Designing a nanobody against a tetratricopeptide repeat protein

The surface this nanobody covers is mostly helical, with nonpolar and aromatic side chains lying among polar groups and arginines. It belongs to a tetratricopeptide repeat-containing protein from Desulfovibrionaceae. Nothing here is measured: structures and outcomes alike are computed.

Target sequence: MPELKAIADYNRRAMRAAGEGRLEQALLNLSMALRLAREIRRVQLESYSKGNMGLVYLMAGKRREAAVCFRLALQRAKTECGSDHPLCYALKNNIRKMSVRQRSAA

Starting nanobody: QVQLVESGGGLVQSGDSLRLSCTASGRDVDAVEMGWYRQAPGKRRELVADISENGFTRYADSVKGRFTISRDNTKDTVYLQMNSLKPEDTAVYYCNAVTFYNFKRYWGKGTQVTVSS

Computed backbone of the complex, before any changes:
Amino acid sequence: MPELKAIADYNRRAMRAAGEGRLEQALLNLSMALRLAREIRRVQLESYSKGNMGLVYLMAGKRREAAVCFRLALQRAKTECGSDHPLCYALKNNIRKMSVRQRSAA
Amino acid sequence: QVQLVESGGGLVQSGDSLRLSCTASGRDVDAVEMGWYRQAPGKRRELVADISENGFTRYADSVKGRFTISRDNTKDTVYLQMNSLKPEDTAVYYCNAVTFYNFKRYWGKGTQVTVSS
């Protein structure tokens, strides 16, 4: 399914760009991933991509934006899949990284 | 429709090292997470370590500092370097992966690790 591959590619490109310090390019790729995931009605991929958007904001020092992304992604994932689903564990790991980064930045 | 094949288990002495490997194969094996769980007789399966496609790692407290999880740049193979092995590390070690496509967790058949005194 080419849409799934494209969404995976957008996420991969975004996280690479974020690691290279290119915030705007990272967010653009994640916006494309979110749009495509929504178009094909893949809520889990939408939530995963939103979680990555939170990570990009966190890497850019935009803590408020990151927290909103993580909250929305986790809330949606819990509703769709239940709290014990692997997607929820992945998103909780992202939130844990935000807590560690907060302490380091303080 | 993902298959996981573990290797590297065996019988070793306390203090020895082992390296486990696991390769995922099948259609659409973009794993967002790969990792290792273990189960000793009479105990529940417990997390040992996992690693996300973004490189974030998690370790059980009982293995921190002794075990190192890694995955290669293709994200289809995960490794567990186990140093300073103890008899309490004796268990069946199960590889697992969570796929991007459906966020379903797949399990390998497990590889036995036995650490004698």
């Amino acid at each position: 399914m080419p849409e799934l591959k494209a969404i995976a590619d957008y996420n991969r490109r975004a996280m690479r760009a974020a690691g290279e310090g290119r915030l705007e390019q990272a967010l653009l790729n994640l916006s494309m991933a979110l749009r495509l995931a929504r178009e094909i009605r893949r809520v889990q991929l939408e939530s995963y991509s939103k979680g990555n958007m939170g990570l990009v904001y966190l890497m850019a020092g935009k803590r408020r934006e990151a927290a909103v992304c993580f909250r929305l992604a986790l809330q949606r994932a819990k509703t769709e899949c239940g709290s014990d689903h692997p997607l929820c564990y992945a998103l909780k790991n992202n939130i844990r990284k935000m807590s560690v980064r907060q302490r380091s930045a303080a | 429709q993902v298959q996981l094949v573990e290797s590297g288990g065996g019988l070793v002495q306390s203090g020895d090292s082992l390296r486990l490997s696991c390769t995922a194969s099948g259609r659409d094996v973009d794993a967002v997470e790969m990792g290792w769980y273990r189960q000793a007789p009479g105990k529940r399966r417990e997390l040992v370590a996992d690693i996300s496609e973004n490189g974030f790692t998690r370790y059980a407290d009982s293995v921190k500092g002794r075990f190192t999880i890694s995955r290669d740049n293709t994200k289809d193979t995960v490794y567990l370097q186990m140093n300073s092995l103890k008899p309490e590390d004796t268990a069946v070690y199960y590889c697992n992966a969570v796929t991007f496509y459906n966020f379903k967790r797949y399990w390998g058949k497990g590889t036995q690790v036995t650490v004698s005194s």

Residues are numbered sequentially along each chain, not by an antibody scheme. Every edit is made to the binder and compared with the running best, initially the starting nanobody.

Trial 1 is F103→H. The binder's F103, in CDR3, rests against the target's Q44, L45, Y48, H85 and L87. Does binding drop? Prediction: yes, it drops sharply. No reliable bound arrangement emerges. Histidine is smaller and more polar, and probably suits these leucines and rings poorly.

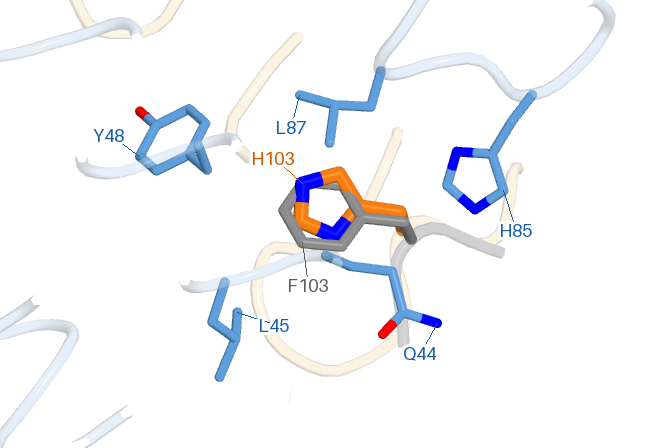
F103→H near the target's Q44, L45, Y48, H85 and L87, with the old side chain gray, the new one orange and target residues blue. Each close-up shows one of several predicted models, with close polar atoms joined by dashes; the description keeps to bonds found in a majority of the models.

Trial 2 is F103→Y, adding a hydroxyl to the ring in that same pocket. Can it be regarded as beneficial? Prediction: no, it is highly detrimental. The binder again cannot be placed with confidence. The pocket may lack room, or a hydrogen-bond partner, for the hydroxyl.

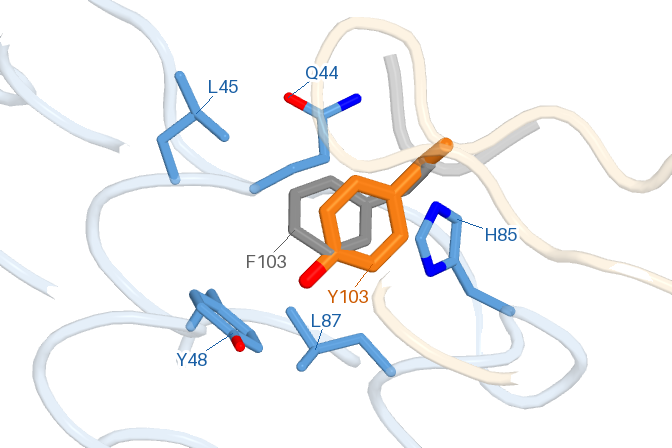
F103→Y with the target's Q44, L45, Y48, H85 and L87.

Trial 3 is Y101→R. This CDR3 tyrosine touches the target's L4 and makes a backbone hydrogen bond to R42. What would you expect? Prediction: roughly unchanged binding, so Y101 stays. Arginine keeps the L4 contact but loses the hydrogen bond. Its long aliphatic stem may stand in for the ring.

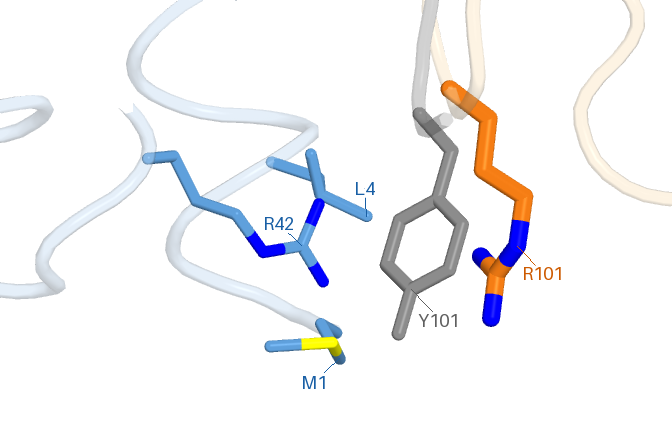
Y101→R with the target's M1, L4 and R42.

Trial 4 is E33→Y, at a CDR1 glutamate with no consistent target contact. Would the swap improve our hit? Prediction: yes, an improvement, and it becomes the running best. Tyrosine reaches the target's P86 and A90, plausibly covering nonpolar surface that glutamate leaves unused. Elsewhere, the binder's R58 leaves the like-charged target R96 and meets N93, while the binder's F56 loses the target's K97.

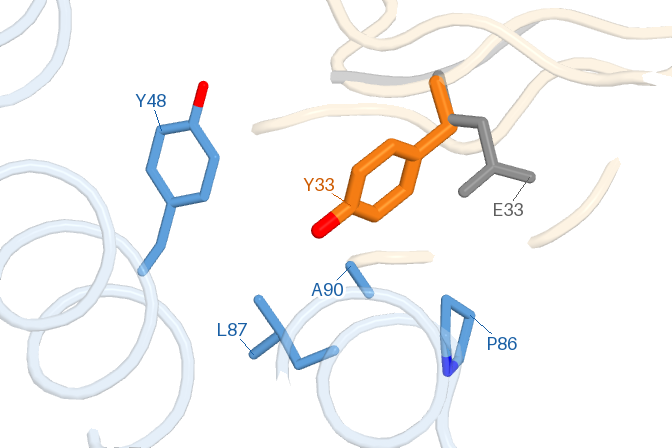
E33→Y with the target's Y48, P86, L87 and A90.

Trial 5 is F100→Y. This CDR3 ring lies against the target's I7, A8, L45 and Y48. Is binding increased, decreased or unchanged? Prediction: increased, and Y100 is carried forward. It keeps these contacts except I7. The binder's Y33 trades the target's A90 for L87, V98 gains H85, Y101 gains M1, and R58 loses N93. With no hydrogen bond evident for the hydroxyl, the benefit may come from this resettling.

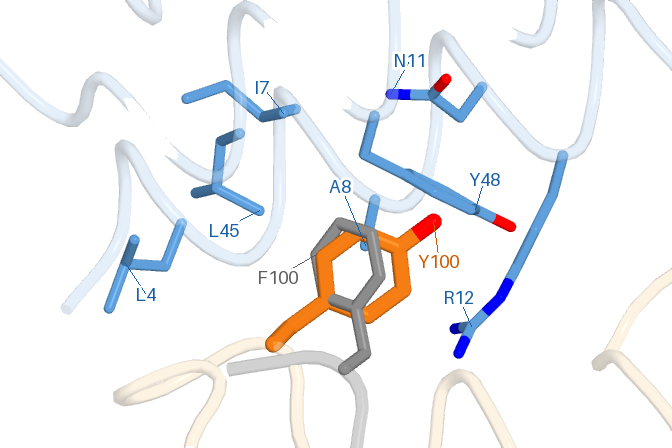
F100→Y with target residues including I7, A8, L45 and Y48.

Trial 6 is E53→W. This CDR2 glutamate forms a salt bridge with the target's R12 and a hydrogen bond to Y48. Is the variant worth pursuing? Prediction: no, it binds far worse. No dependable complex is found. Tryptophan removes the charge and adds bulk, and either could disrupt this polar site.

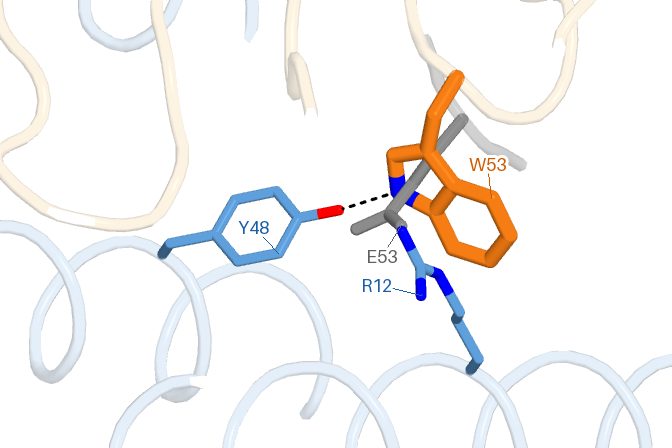
E53→W with the target's R12 and Y48.

Trial 7 is Y33→E, restoring the original residue where tyrosine now covers the target's P86 and L87. Does binding drop? Prediction: yes, it drops, and Y33 stays. Glutamate only grazes the target's Y89 and A90, and the nanobody shifts. Its D30 gains a salt bridge to the target's K5 and a contact with A8, and its A31 a backbone hydrogen bond to R12, but CDR3 loses contacts with H85 and C81. The ring seems to help seat the neighbouring loop.

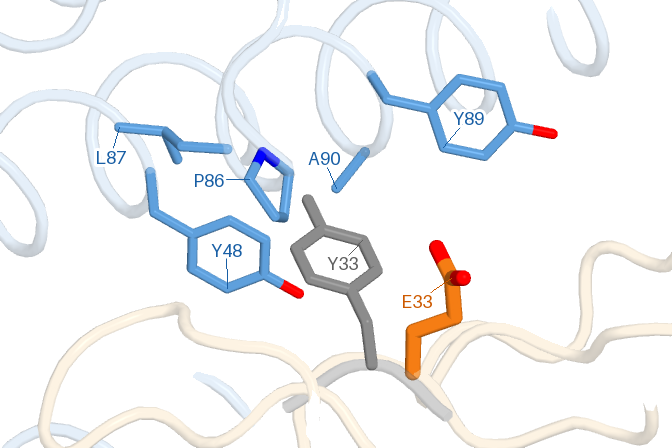
Y33→E with the target's Y48, P86, L87, Y89 and A90.

Trial 8 is N102→D, at a CDR3 asparagine that just brushes the target's Q44. Is this beneficial? Prediction: yes, and D102 joins the running best. Aspartate lightly touches the target's R42, while the binder's Y101 loses M1. Attraction to the arginine is plausible, but no salt bridge appears and the contacts alone do not explain the gain.

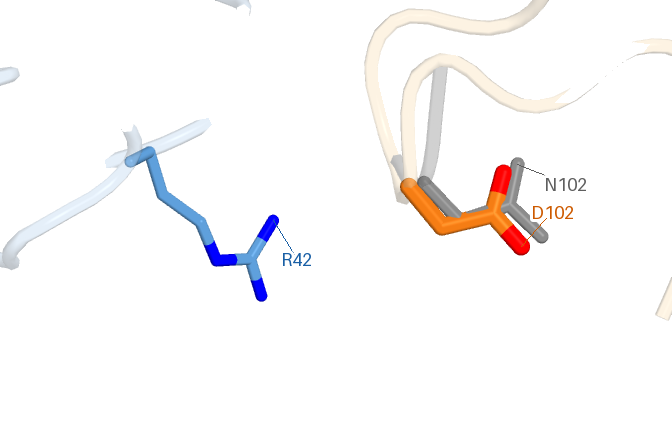
N102→D with the target's R42.

Trial 9 is N54→Q, lengthening a CDR2 side chain that rests on the target's M15. What should we expect? Prediction: about the same binding, so N54 stays. Glutamine keeps M15 and adds a hydrogen bond to the target's Y48, while the binder's R105 loses H85. A new hydrogen bond may merely replace one to water.

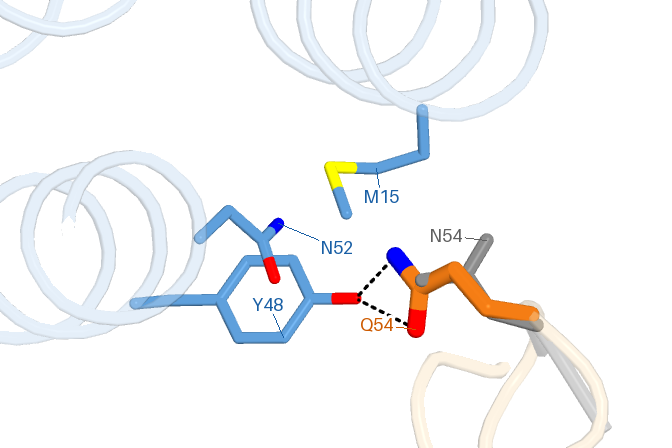
N54→Q with the target's M15, Y48 and N52.

Trial 10 combines N54→Q with F56→N. In CDR2, N54 touches the target's M15 and F56 touches L55. Would the pair improve our hit? Prediction: no, it is a lateral change and is not kept. Q54 behaves as before, and N56 makes no lasting contact. Since N54→Q alone is neutral, the ring's contact with L55 appears to contribute little.

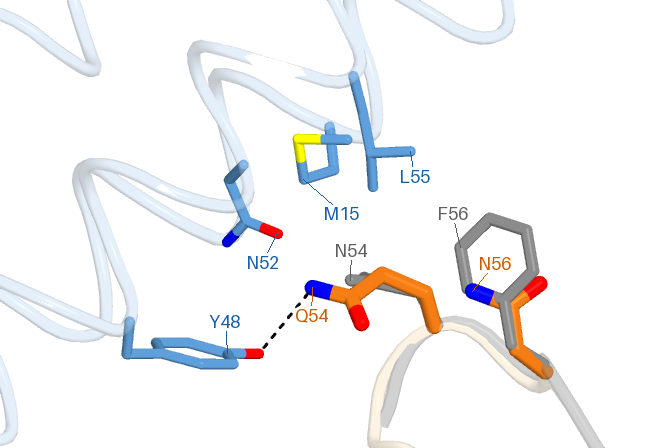
N54→Q and F56→N with the target's M15, Y48, N52 and L55.

Trial 11 is V32→L, at a CDR1 valine lying against the target's Y48. How would you classify its effect on binding? Prediction: greatly decreased. Leucine still touches Y48, and the only loss is between the binder's R105 and the target's H85, as in neutral trial 9. The contacts do not explain the drop; the longer side chain may strain the loop.

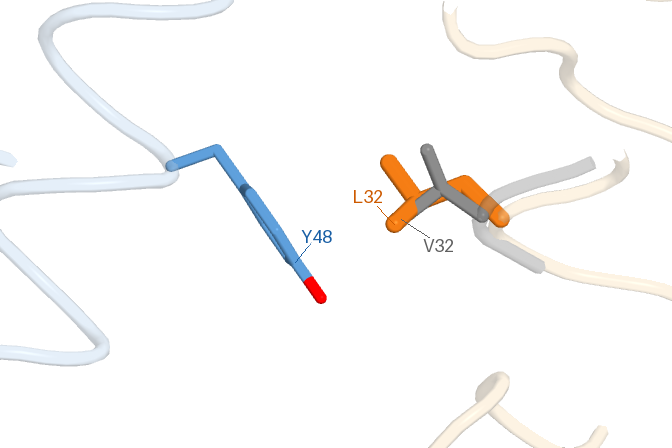
V32→L with the target's Y48.

Trial 12 is F103→A. The ring now touches the target's Q44, L45, Y48, C81, H85 and L87, and the residue makes a backbone hydrogen bond to H85. Is this worth pursuing? Prediction: no, it binds far worse. The binding geometry becomes uncertain, presumably because a methyl leaves the pocket empty. Together with histidine and tyrosine, this suggests a need for phenylalanine's particular size and nonpolar character.

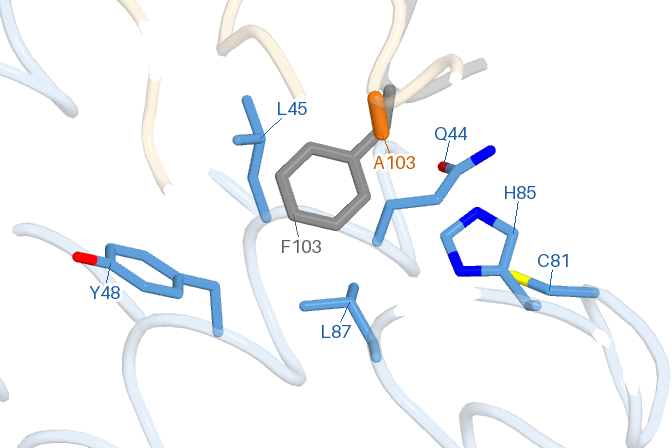
F103→A with the target's Q44, L45, Y48, C81, H85 and L87.

Trial 13 is Y100→M, replacing the ring that meets the target's A8, L45 and Y48. Does binding drop? Prediction: yes, steeply. Methionine reaches the same residues, though the binder's F103 loses the target's C81. A flexible chain probably fills this space less well than the flat ring of phenylalanine or tyrosine.

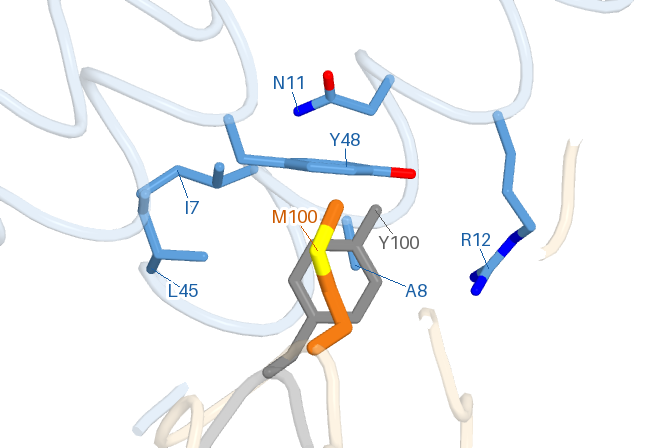
Y100→M with target residues including A8, L45 and Y48.

Trial 14 combines D50→E with R105→G. In CDR2, D50 only skims the target's P86. In CDR3, R105 lies against the target's D84, H85 and P86 and hydrogen-bonds to the D84 backbone. Is the pair beneficial? Prediction: yes, and both edits are carried forward. E50 settles onto P86, G105 has no stable contact, and the binder's Y100 regains the target's I7. Longer reach at 50 or a freer CDR3 could be responsible, but neither edit is tested alone.

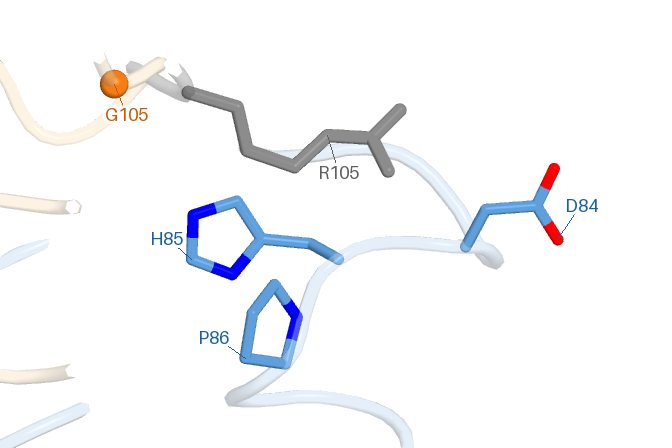
R105→G with the target's D84, H85 and P86.

Trial 15 is E53→F, at the glutamate that pairs with the target's R12 and hydrogen-bonds to Y48. What would you expect? Prediction: much weaker binding, most likely. No trustworthy placement results. A smaller ring fares as tryptophan does, suggesting that the carboxylate's interactions matter, although both rings may also crowd the site.

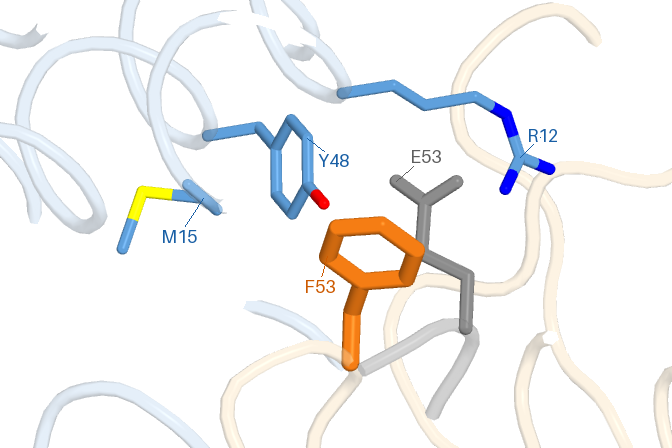
E53→F with the target's R12, M15 and Y48.

Trial 16 is Y33→N, replacing the ring over the target's P86 and L87 with a small amide. Would it improve our hit? Prediction: no, a large setback. Asparagine scarcely reaches P86, and the binder's E50 loses it too, although N54 gains a hydrogen bond to the target's N52. A neutral polar group seems no substitute for nonpolar coverage.

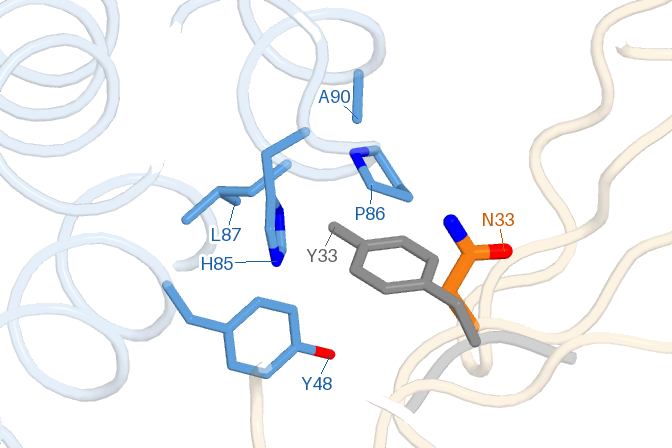
Y33→N with the target's Y48, H85, P86, L87 and A90.

Trial 17 is V98→L, at a CDR3 valine touching the target's H85. Is binding increased, decreased or unchanged? Prediction: greatly decreased. Leucine keeps H85, and the binder's Y33, E53 and R58 gain nonpolar or close contacts with the target's Y48, R12 and N93, respectively. However, E50 loses P86, Y100 loses I7 and F103 loses C81. The extra bulk may nudge CDR3 out of its seat.

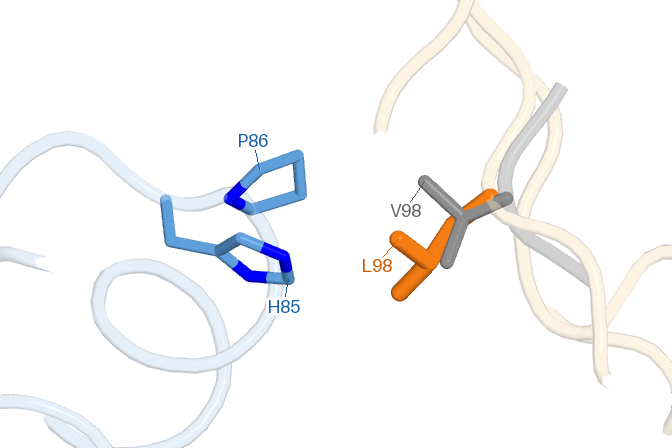
V98→L with the target's H85 and P86.

Trial 18 repeats Y33→E on the running best, where tyrosine still covers the target's P86 and L87. Is it worth pursuing in this setting? Prediction: no, it binds far worse. Glutamate finds no regular partner. The binder's R58 gains the target's N93, but E50, Y100 and F103 lose P86, I7 and C81, respectively. The ring again appears to support its neighbours, and repulsion from the binder's E50 might add to the cost.

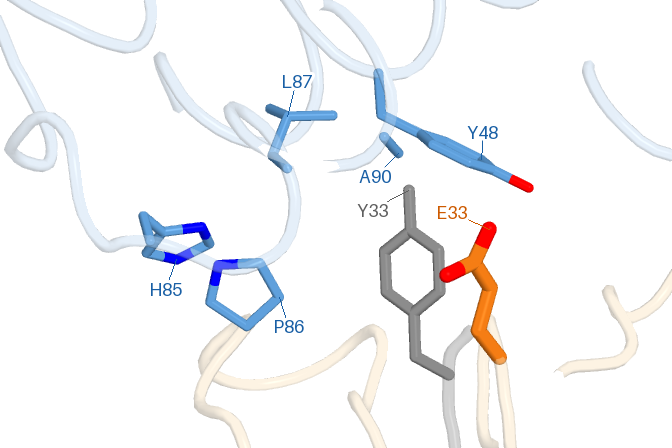
Y33→E with the target's Y48, H85, P86, L87 and A90.

The overall best is the design from trial 14, carrying E33→Y, D50→E, F100→Y, N102→D and R105→G. It is predicted to bind far better than the starting nanobody, with a confidently modelled interface.

Final nanobody: QVQLVESGGGLVQSGDSLRLSCTASGRDVDAVYMGWYRQAPGKRRELVAEISENGFTRYADSVKGRFTISRDNTKDTVYLQMNSLKPEDTAVYYCNAVTYYDFKGYWGKGTQVTVSS

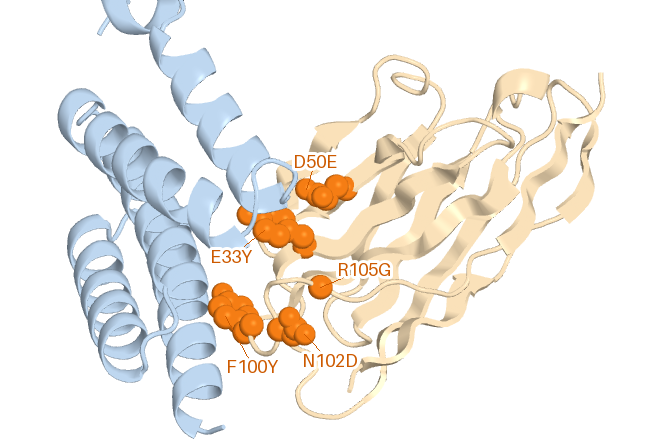
The final complex, with the target pale blue, the binder pale orange and side chains that differ from the start as orange spheres.

For this target, the predictions favor an aromatic core built around its L45, Y48 and the stretch from H85 to L87. That means phenylalanine at binder position 103 to fill the pocket between them, tyrosine at 100 against the target's I7, A8, N11, L45 and Y48, and tyrosine at 33 over P86 and L87. They also favor glutamate at 53, facing the target's R12 and Y48, and compact valines at 32 and 98.

At the edges, the predictions prefer aspartate at 102, near the target's R42, and E50 with G105 as a pair. Binder positions 54, 56 and 101 tolerate the substitutions tried. They argue against histidine, tyrosine or alanine at 103, methionine at 100, glutamate or asparagine at 33, aromatic rings at 53, and leucine in place of either valine.